Client: An arginine stands out on the helical patch that this nanobody faces on its target, a DUF739 domain-containing protein.

The target sequence is: MNYDYTNLKLLIKTRYSTFEKFADALEIGRSTLSLKLNNNAEWSQAEMSRAMKLLGISETEIDKYFFCH

The starting nanobody, numbered sequentially along its chain, is: QVQLVESGGGLVQPGGSLRLSCVDSRSISGGYTWNWYRQAPGKERELVAALLPNGETLYADSVKGRFTISRDNAKNTVYLQMRDLKPEDTAVYYCNLYNVEEREETPWGQGTQVTVSS

The predicted pose of the binder on its target:
């Protein structure tokens, strides 16, 4: 649970303007998204897959956004 | 079609400065994010800076404090002011617009080459 989500947060802001709008698109609560982005909750495979589709993240980029240290 | 033209690149020594320009031939309303990306040889294109529709600026950690994105609405131009350039900043720099509502971005242009070498 110690991943650096800086790149993911940046991409979310550029494409959705706010984390709230992205949480809405991902169909989770804003607080749930905050927990995930702050390493206080995990991403399920289904949630990660949805996030990648919404943000246009390819499978070759998964480490950059979700598994960066 | 939206046509964005990047310019301002060049060869500079480490510690130098450059200002990149991105000109849009259309007057675009405030519904777009302006992005600067770069792509070094053998690497994926990466986001460097963004100017959100609300005026908020965002920067990659690798360039924070050294790069500044700004806009001149009268000229339909966005700038990337680069200071304290390092060899790792060597790349082709591209701009594009992202339409937040339609989830659509402009095609990539030719870009402008920035080379930082000692």
């Amino acid at each position: 649970m110690n991943y650096d989500y800086t790149n993911l947060k940046l991409l979310i802001k550029t494409r959705y303007s706010t984390f709230e709008k992205f949480a809405d698109a991902l169909e989770i609560g804003r607080s749930t998204l905050s927990l995930k982005l702050n390493n206080n909750a995990e991403w399920s495979q289904a949630e990660m897959s949805r996030a990648m589709k919404l943000l246009g993240i390819s499978e070759t980029e998964i480490d950059k956004y979700f598994f960066c240290h | 079609q939206v046509q964005l033209v990047e310019s301002g690149g060049g060869l500079v020594q480490p510690g130098g400065s450059l200002r990149l320009s991105c000109v849009d031939s259309r007057s675009i309303s405030g519904g777009y994010t302006w992005n600067w990306y770069r792509q070094a040889p053998g690497k994926e294109r990466e986001l460097v800076a963004a100017l959100l529709p609300n005026g908020e600026t965002l920067y990659a950690d690798s360039v924070k404090g050294r790069f500044t994105i700004s806009r001149d609405n009268a000229k339909n131009t966005v700038y990337l002011q680069m200071r304290d350039l390092k060899p790792e900043d060597t790349a082709v720099y591209y701009c594009n617009l992202y339409n937040v509502e339609e989830r659509e971005e402009t095609p990539w242009g030719q870009g402008t080459q920035v080379t930082v070498s000692s």

How do they meet?

Consultant: All structures and effects here come from computation, not from experiment. That arginine, the target's Arg15, lies against the binder's Tyr98 and forms a salt bridge with Glu105, both in CDR3. The binder's Arg103 hydrogen-bonds to target Tyr16, and its Thr33 to the backbone of target Thr14. In CDR2, Glu56 and Leu58 meet target Lys13. Framework Leu47 rests on target Leu10, while framework Glu44 sits near a like charge, target Glu61.

Client: Each round edits the parent, the best design so far. What happens with L52I, E56F and R103S?

Consultant: Computed binding goes down, and the variant has no reliable pose. Leu52 in CDR2 only grazes the target, but phenylalanine cannot keep Glu56's salt bridge to target Lys13, and serine is probably too short to reach Tyr16 as Arg103 does. Either loss could matter.

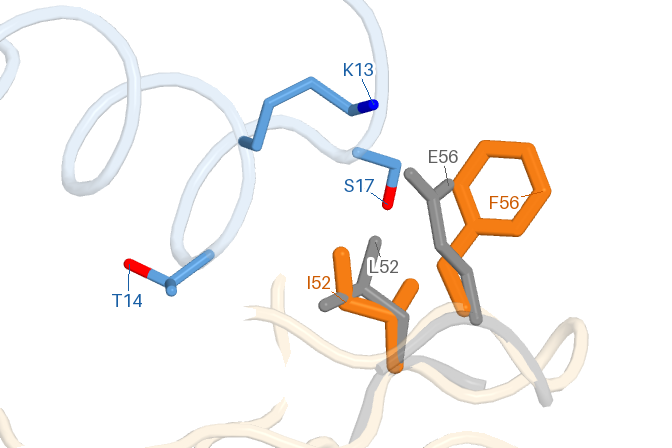
L52I and E56F are overlaid on the parent's pose near target Lys13, Thr14 and Ser17, with old side chains gray, new ones orange and target residues blue. Here and below, any dashes link polar atoms that lie close in one sampled model; a bond that most other predictions lack is treated as absent in the text.

Client: What about L52E with R103M?

Consultant: The pair is strongly disfavored by the calculation. Methionine has much of Arg103's length but lacks the charged tip that can hydrogen-bond to target Tyr16, and Glu52 puts an acid where leucine makes light contact. With no dependable pose, the cause stays uncertain.

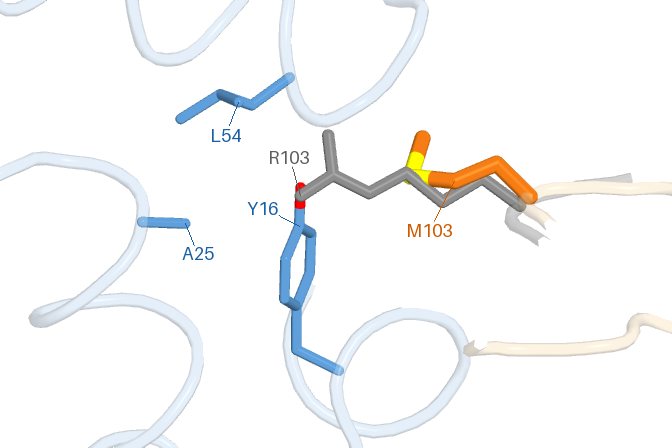
R103M is overlaid on the parent's pose with target Tyr16, Ala25 and Leu54.

Client: And N35L, E56D and L58S together?

Consultant: They are expected to reduce affinity. Asn35 in CDR1 just brushes target Thr14, while the other two edits shorten side chains that meet Lys13. Aspartate keeps the charge with less reach, and serine offers less surface than leucine. That may loosen the contact, though no trustworthy pose confirms it.

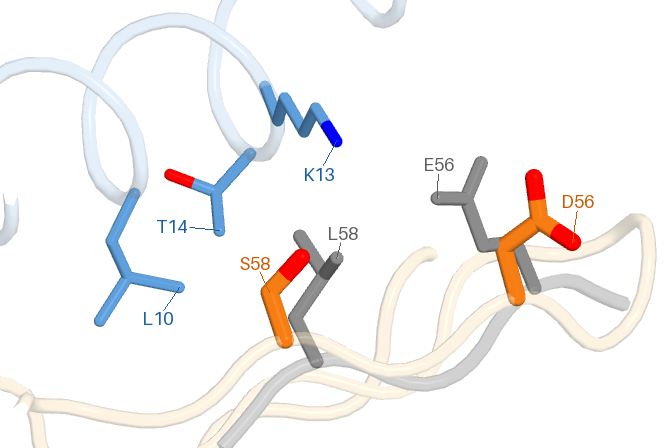
L58S and E56D appear with target Leu10, Lys13 and Thr14.

Client: How do Y98R and R103I fare in CDR3?

Consultant: They are predicted to be very damaging, and the binder finds no convincing placement. Tyr98's ring lies against target Arg15, so an arginine there could bring two positive charges together. Isoleucine also gives up Arg103's hydrogen bond to Tyr16, and the two effects cannot be separated.

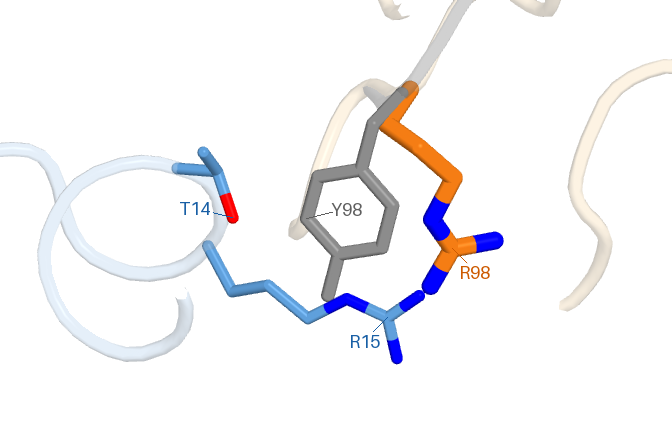
Y98R is overlaid on the parent's pose beside target Thr14 and Arg15.

Client: What does V100L do alone?

Consultant: It is expected to enhance affinity, so this design becomes the parent. Valine at this CDR3 position only skims the target, whereas the longer leucine settles against Arg15. The binder's Leu52 also comes to rest on target Ser17, and Arg103 gains a hydrogen bond to Arg15's backbone. The extra reach seems to tighten the local fit.

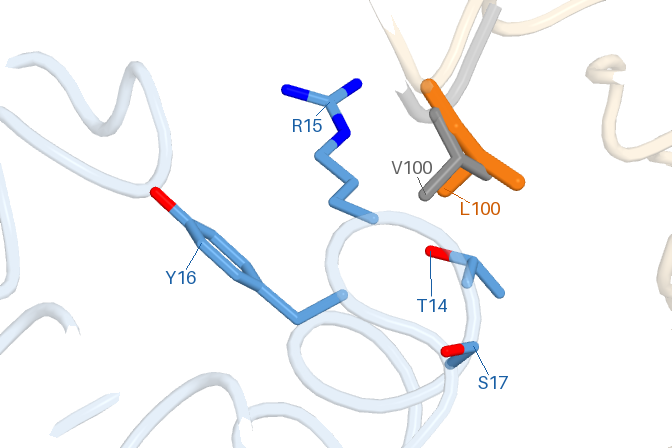
V100L is shown with target Thr14, Arg15, Tyr16 and Ser17.

Client: With Leu100 in place, what about L52F and Y98W?

Consultant: Computed binding drops sharply. In the parent, Leu52 touches target Ser17 and Tyr98 touches Arg15. Both replacements are bulkier, but without a credible pose the contacts cannot tell us whether either crowds the site.

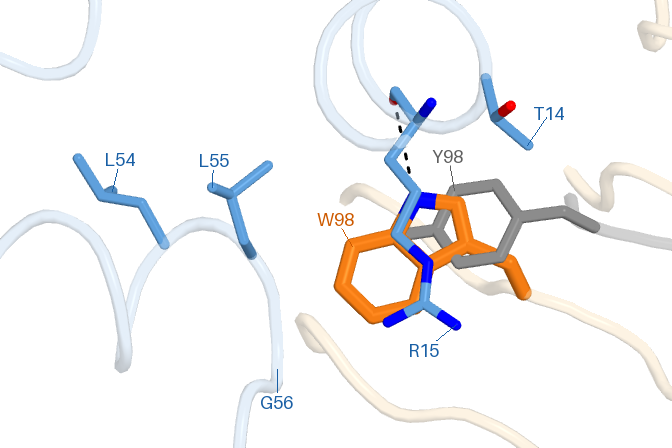
Y98W appears among target Thr14, Arg15, Leu54, Leu55 and Gly56.

Client: Suppose Y98W comes with L52R and E104R instead?

Consultant: That set is favored by the calculation, and all three edits carry forward. Arg52 keeps the contact with target Ser17, leans on Thr14 and hydrogen-bonds to its backbone, which leucine's side chain cannot do. The broader ring of Trp98 covers target Leu55 and Gly56 as well as Arg15. Position 104 makes no lasting contact before or after.

Elsewhere, the binder's Tyr37 gains a hydrogen bond to Arg15, and its Ala50 and Leu58 move against Thr14. It loses Thr33's packing on Thr14, Glu56's salt bridge to Lys13 and Arg103's bond to the Arg15 backbone. No single edit can take the credit, but Trp98 can evidently fit, which casts suspicion on Phe52 in the previous round.

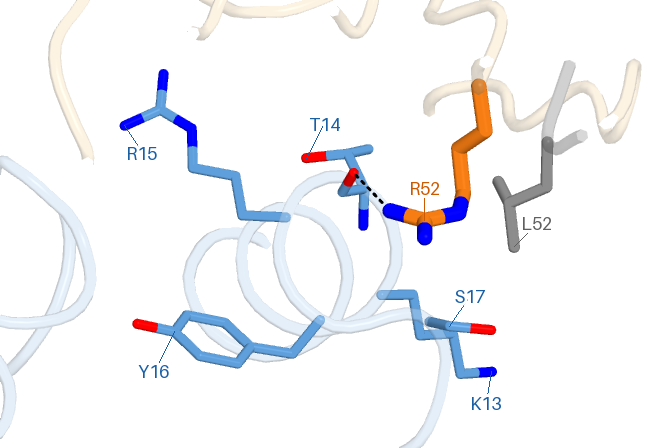
L52R is drawn beside the target stretch from Lys13 to Ser17.

Client: What follows from E56Y, Y59L and W98E?

Consultant: Computed binding falls steeply, and the binder adopts a different pose. Glu98 pairs with target Lys13, replacing tryptophan's contacts with Arg15, Leu55 and Gly56. Tyr56, where glutamate only grazes Ser17, lies against target Asn7 and Leu10 and hydrogen-bonds to Tyr65. Leu59 in CDR2 loses tyrosine's faint touch on Leu10. The new bonds apparently do not repay the loss of the old arrangement.

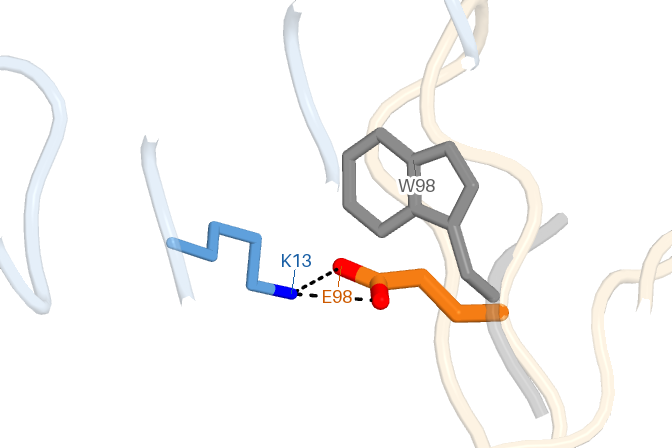
W98E is shown with target Lys13, the old binder overlaid on the new pose.

Client: How about L58Q with R103L?

Consultant: The calculation weighs heavily against them and gives no reliable pose. In the parent, Leu58 lies across target Lys13 and Thr14, while Arg103 hydrogen-bonds to Tyr16 and rests on Leu54. Both edits change the polarity of a contacting side chain, so either might be responsible.

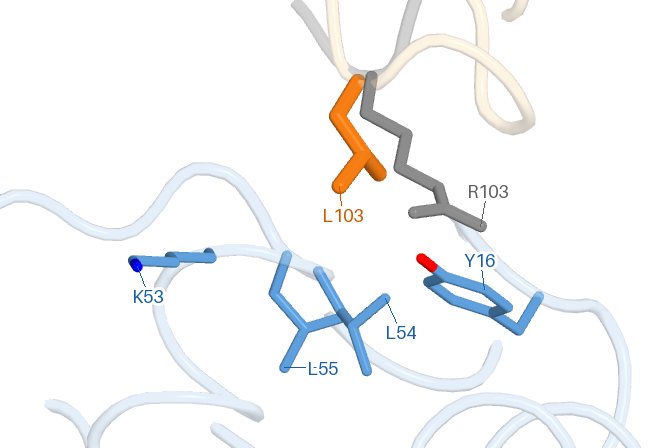
R103L is overlaid on the parent's pose near target Tyr16, Lys53, Leu54 and Leu55.

Client: And R103L by itself?

Consultant: It is predicted to be severely damaging, again with no settled pose. This isolates Arg103 as important in this parent. Leucine might seem a good partner for target Leu54, but it is shorter and cannot hydrogen-bond to Tyr16, so the position appears to need arginine's reach, its polar tip or both.

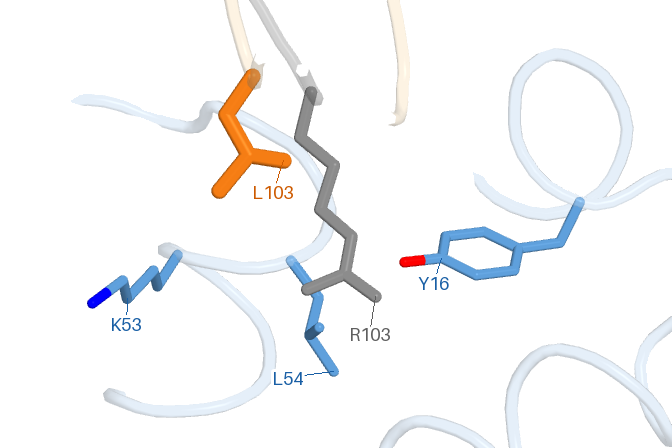
R103L appears with target Tyr16, Lys53 and Leu54.

Client: What do E56R, Y59L and E105Y give?

Consultant: A large reduction in affinity is expected. Glu56 and Tyr59 hardly touch the target, whereas Glu105 both lies against Arg15 and balances its charge. Tyrosine cannot form that salt bridge, which makes it the leading suspect, although there are three edits and no dependable pose.

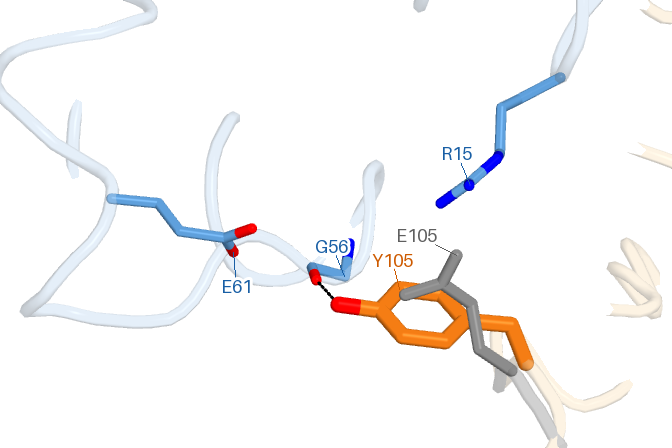
E105Y is shown with target Arg15, Gly56 and Glu61.

Client: What about T33Y, L58Q and Y59W?

Consultant: Computed binding goes down a long way, leaving the pose unresolved. Tyrosine puts a large ring where the small Thr33 in CDR1 bonds to the backbone of target Thr14. Tryptophan adds bulk near Leu10, and glutamine alters the contact with Lys13 and Thr14. Crowding is plausible but unproven.

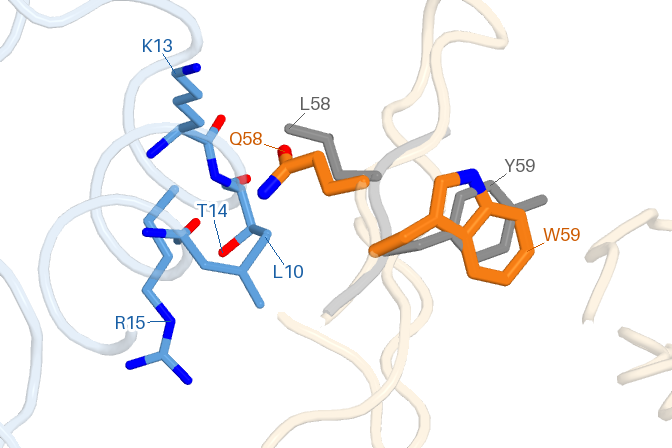
L58Q and Y59W are overlaid on the parent's pose with target Leu10, Lys13, Thr14 and Arg15.

Client: And L58Q paired with L100P?

Consultant: This pair is predicted to be advantageous and joins the parent. Gln58 lies on target Lys13 and Thr14 as leucine does, so its partner edits probably explain the earlier losses. Leu100 no longer has a stable contact by this stage, and proline makes none, though it may stiffen CDR3. The binder's Arg52 gains a hydrogen bond to the Arg15 backbone and Glu56 gains one to Ser17, while Thr33 loses its bond to Thr14. Which edit drives this is unclear.

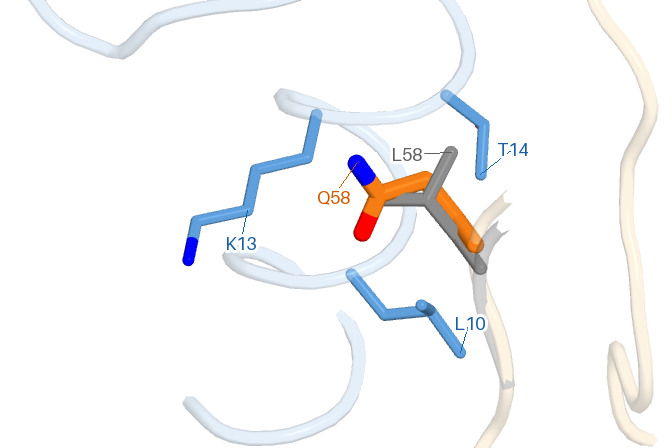
L58Q is drawn beside target Leu10, Lys13 and Thr14.

Client: What happens with R52L and R103V?

Consultant: They are expected to reduce affinity. Leu52 still touches target Thr14 and Ser17 but cannot make arginine's hydrogen bonds to the Thr14 and Arg15 backbone. The short Val103 only skims the target from Lys53 to Gly56, where Arg103 rests against Leu54. Both losses may contribute.

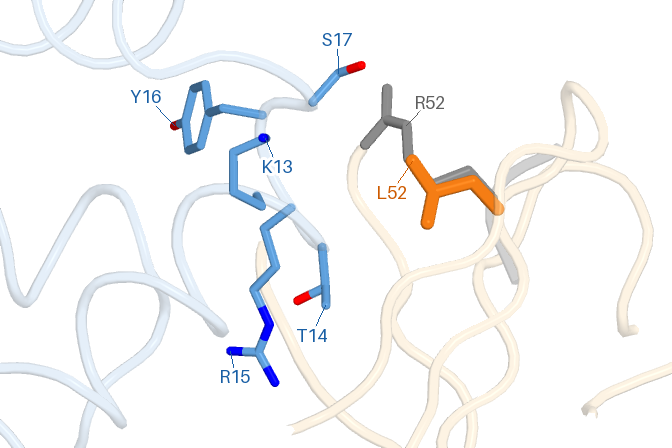
R52L appears beside the target stretch from Lys13 to Ser17.

Client: Does G30R in CDR1 change anything?

Consultant: It is predicted to be tolerated, with essentially no change, and the parent stays. Neither glycine nor arginine makes a persistent target contact here, so the added charge seems to have no partner.

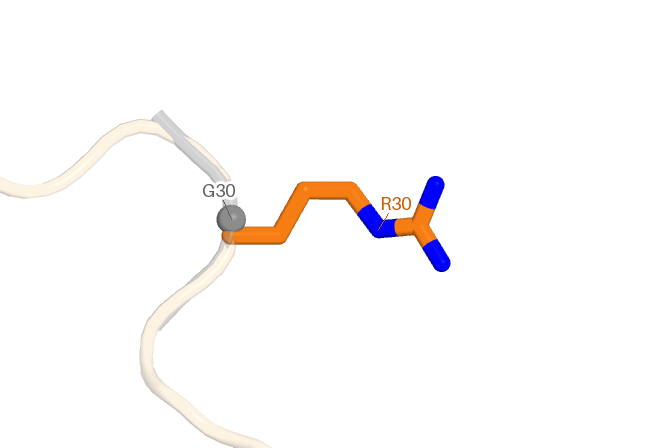
G30R is shown with no target residue close enough to draw.

Client: And N99D with E102T?

Consultant: Computed binding stays about level, so these edits are not kept. Both CDR3 positions lack stable target contacts before and after, which probably explains the indifference.

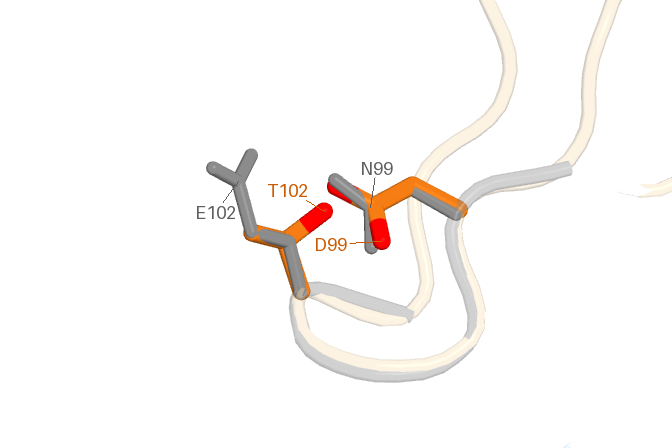
N99D and E102T are shown with no target residue near enough to include.

Client: Which design comes out best overall?

Consultant: The one produced by L58Q and L100P. Relative to the start, it carries L52R, L58Q, Y98W, V100P and E104R. Its computed binding is far better, and its interface is predicted with confidence.

Its sequence is: QVQLVESGGGLVQPGGSLRLSCVDSRSISGGYTWNWYRQAPGKERELVAALRPNGETQYADSVKGRFTISRDNAKNTVYLQMRDLKPEDTAVYYCNLWNPEERRETPWGQGTQVTVSS

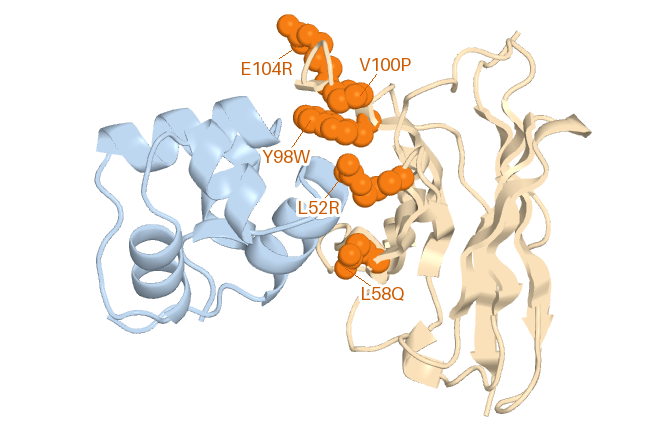
The whole final complex has the target in pale blue and the binder in pale orange, with side chains that differ from the start as orange spheres.

Client: So what does this target want from a binder?

Consultant: The predictions favor surrounding target Arg15 with a broad aromatic ring at binder position 98, an acid at 105 and a hydrogen-bonding tyrosine at 37. They favor a long hydrogen-bond donor at 52, where arginine reaches the Thr14 and Arg15 backbone, and a polar partner for Ser17 at 56. Binder Leu47, Ala50 and Gln58 supply packing along target Leu10, Lys13 and Thr14, and the backbone of binder Arg45 bonds to target Lys64.

They also favor keeping Arg103, which ends up against target Leu54, since every variant replacing it has lower computed binding. On the less direct evidence of combined edits, they discourage a charge at 98, loss of the acid at 105, and rings at 33 or 52. Positions 30, 99 and 102 appear permissive, but the edits tried there bring no predicted gain.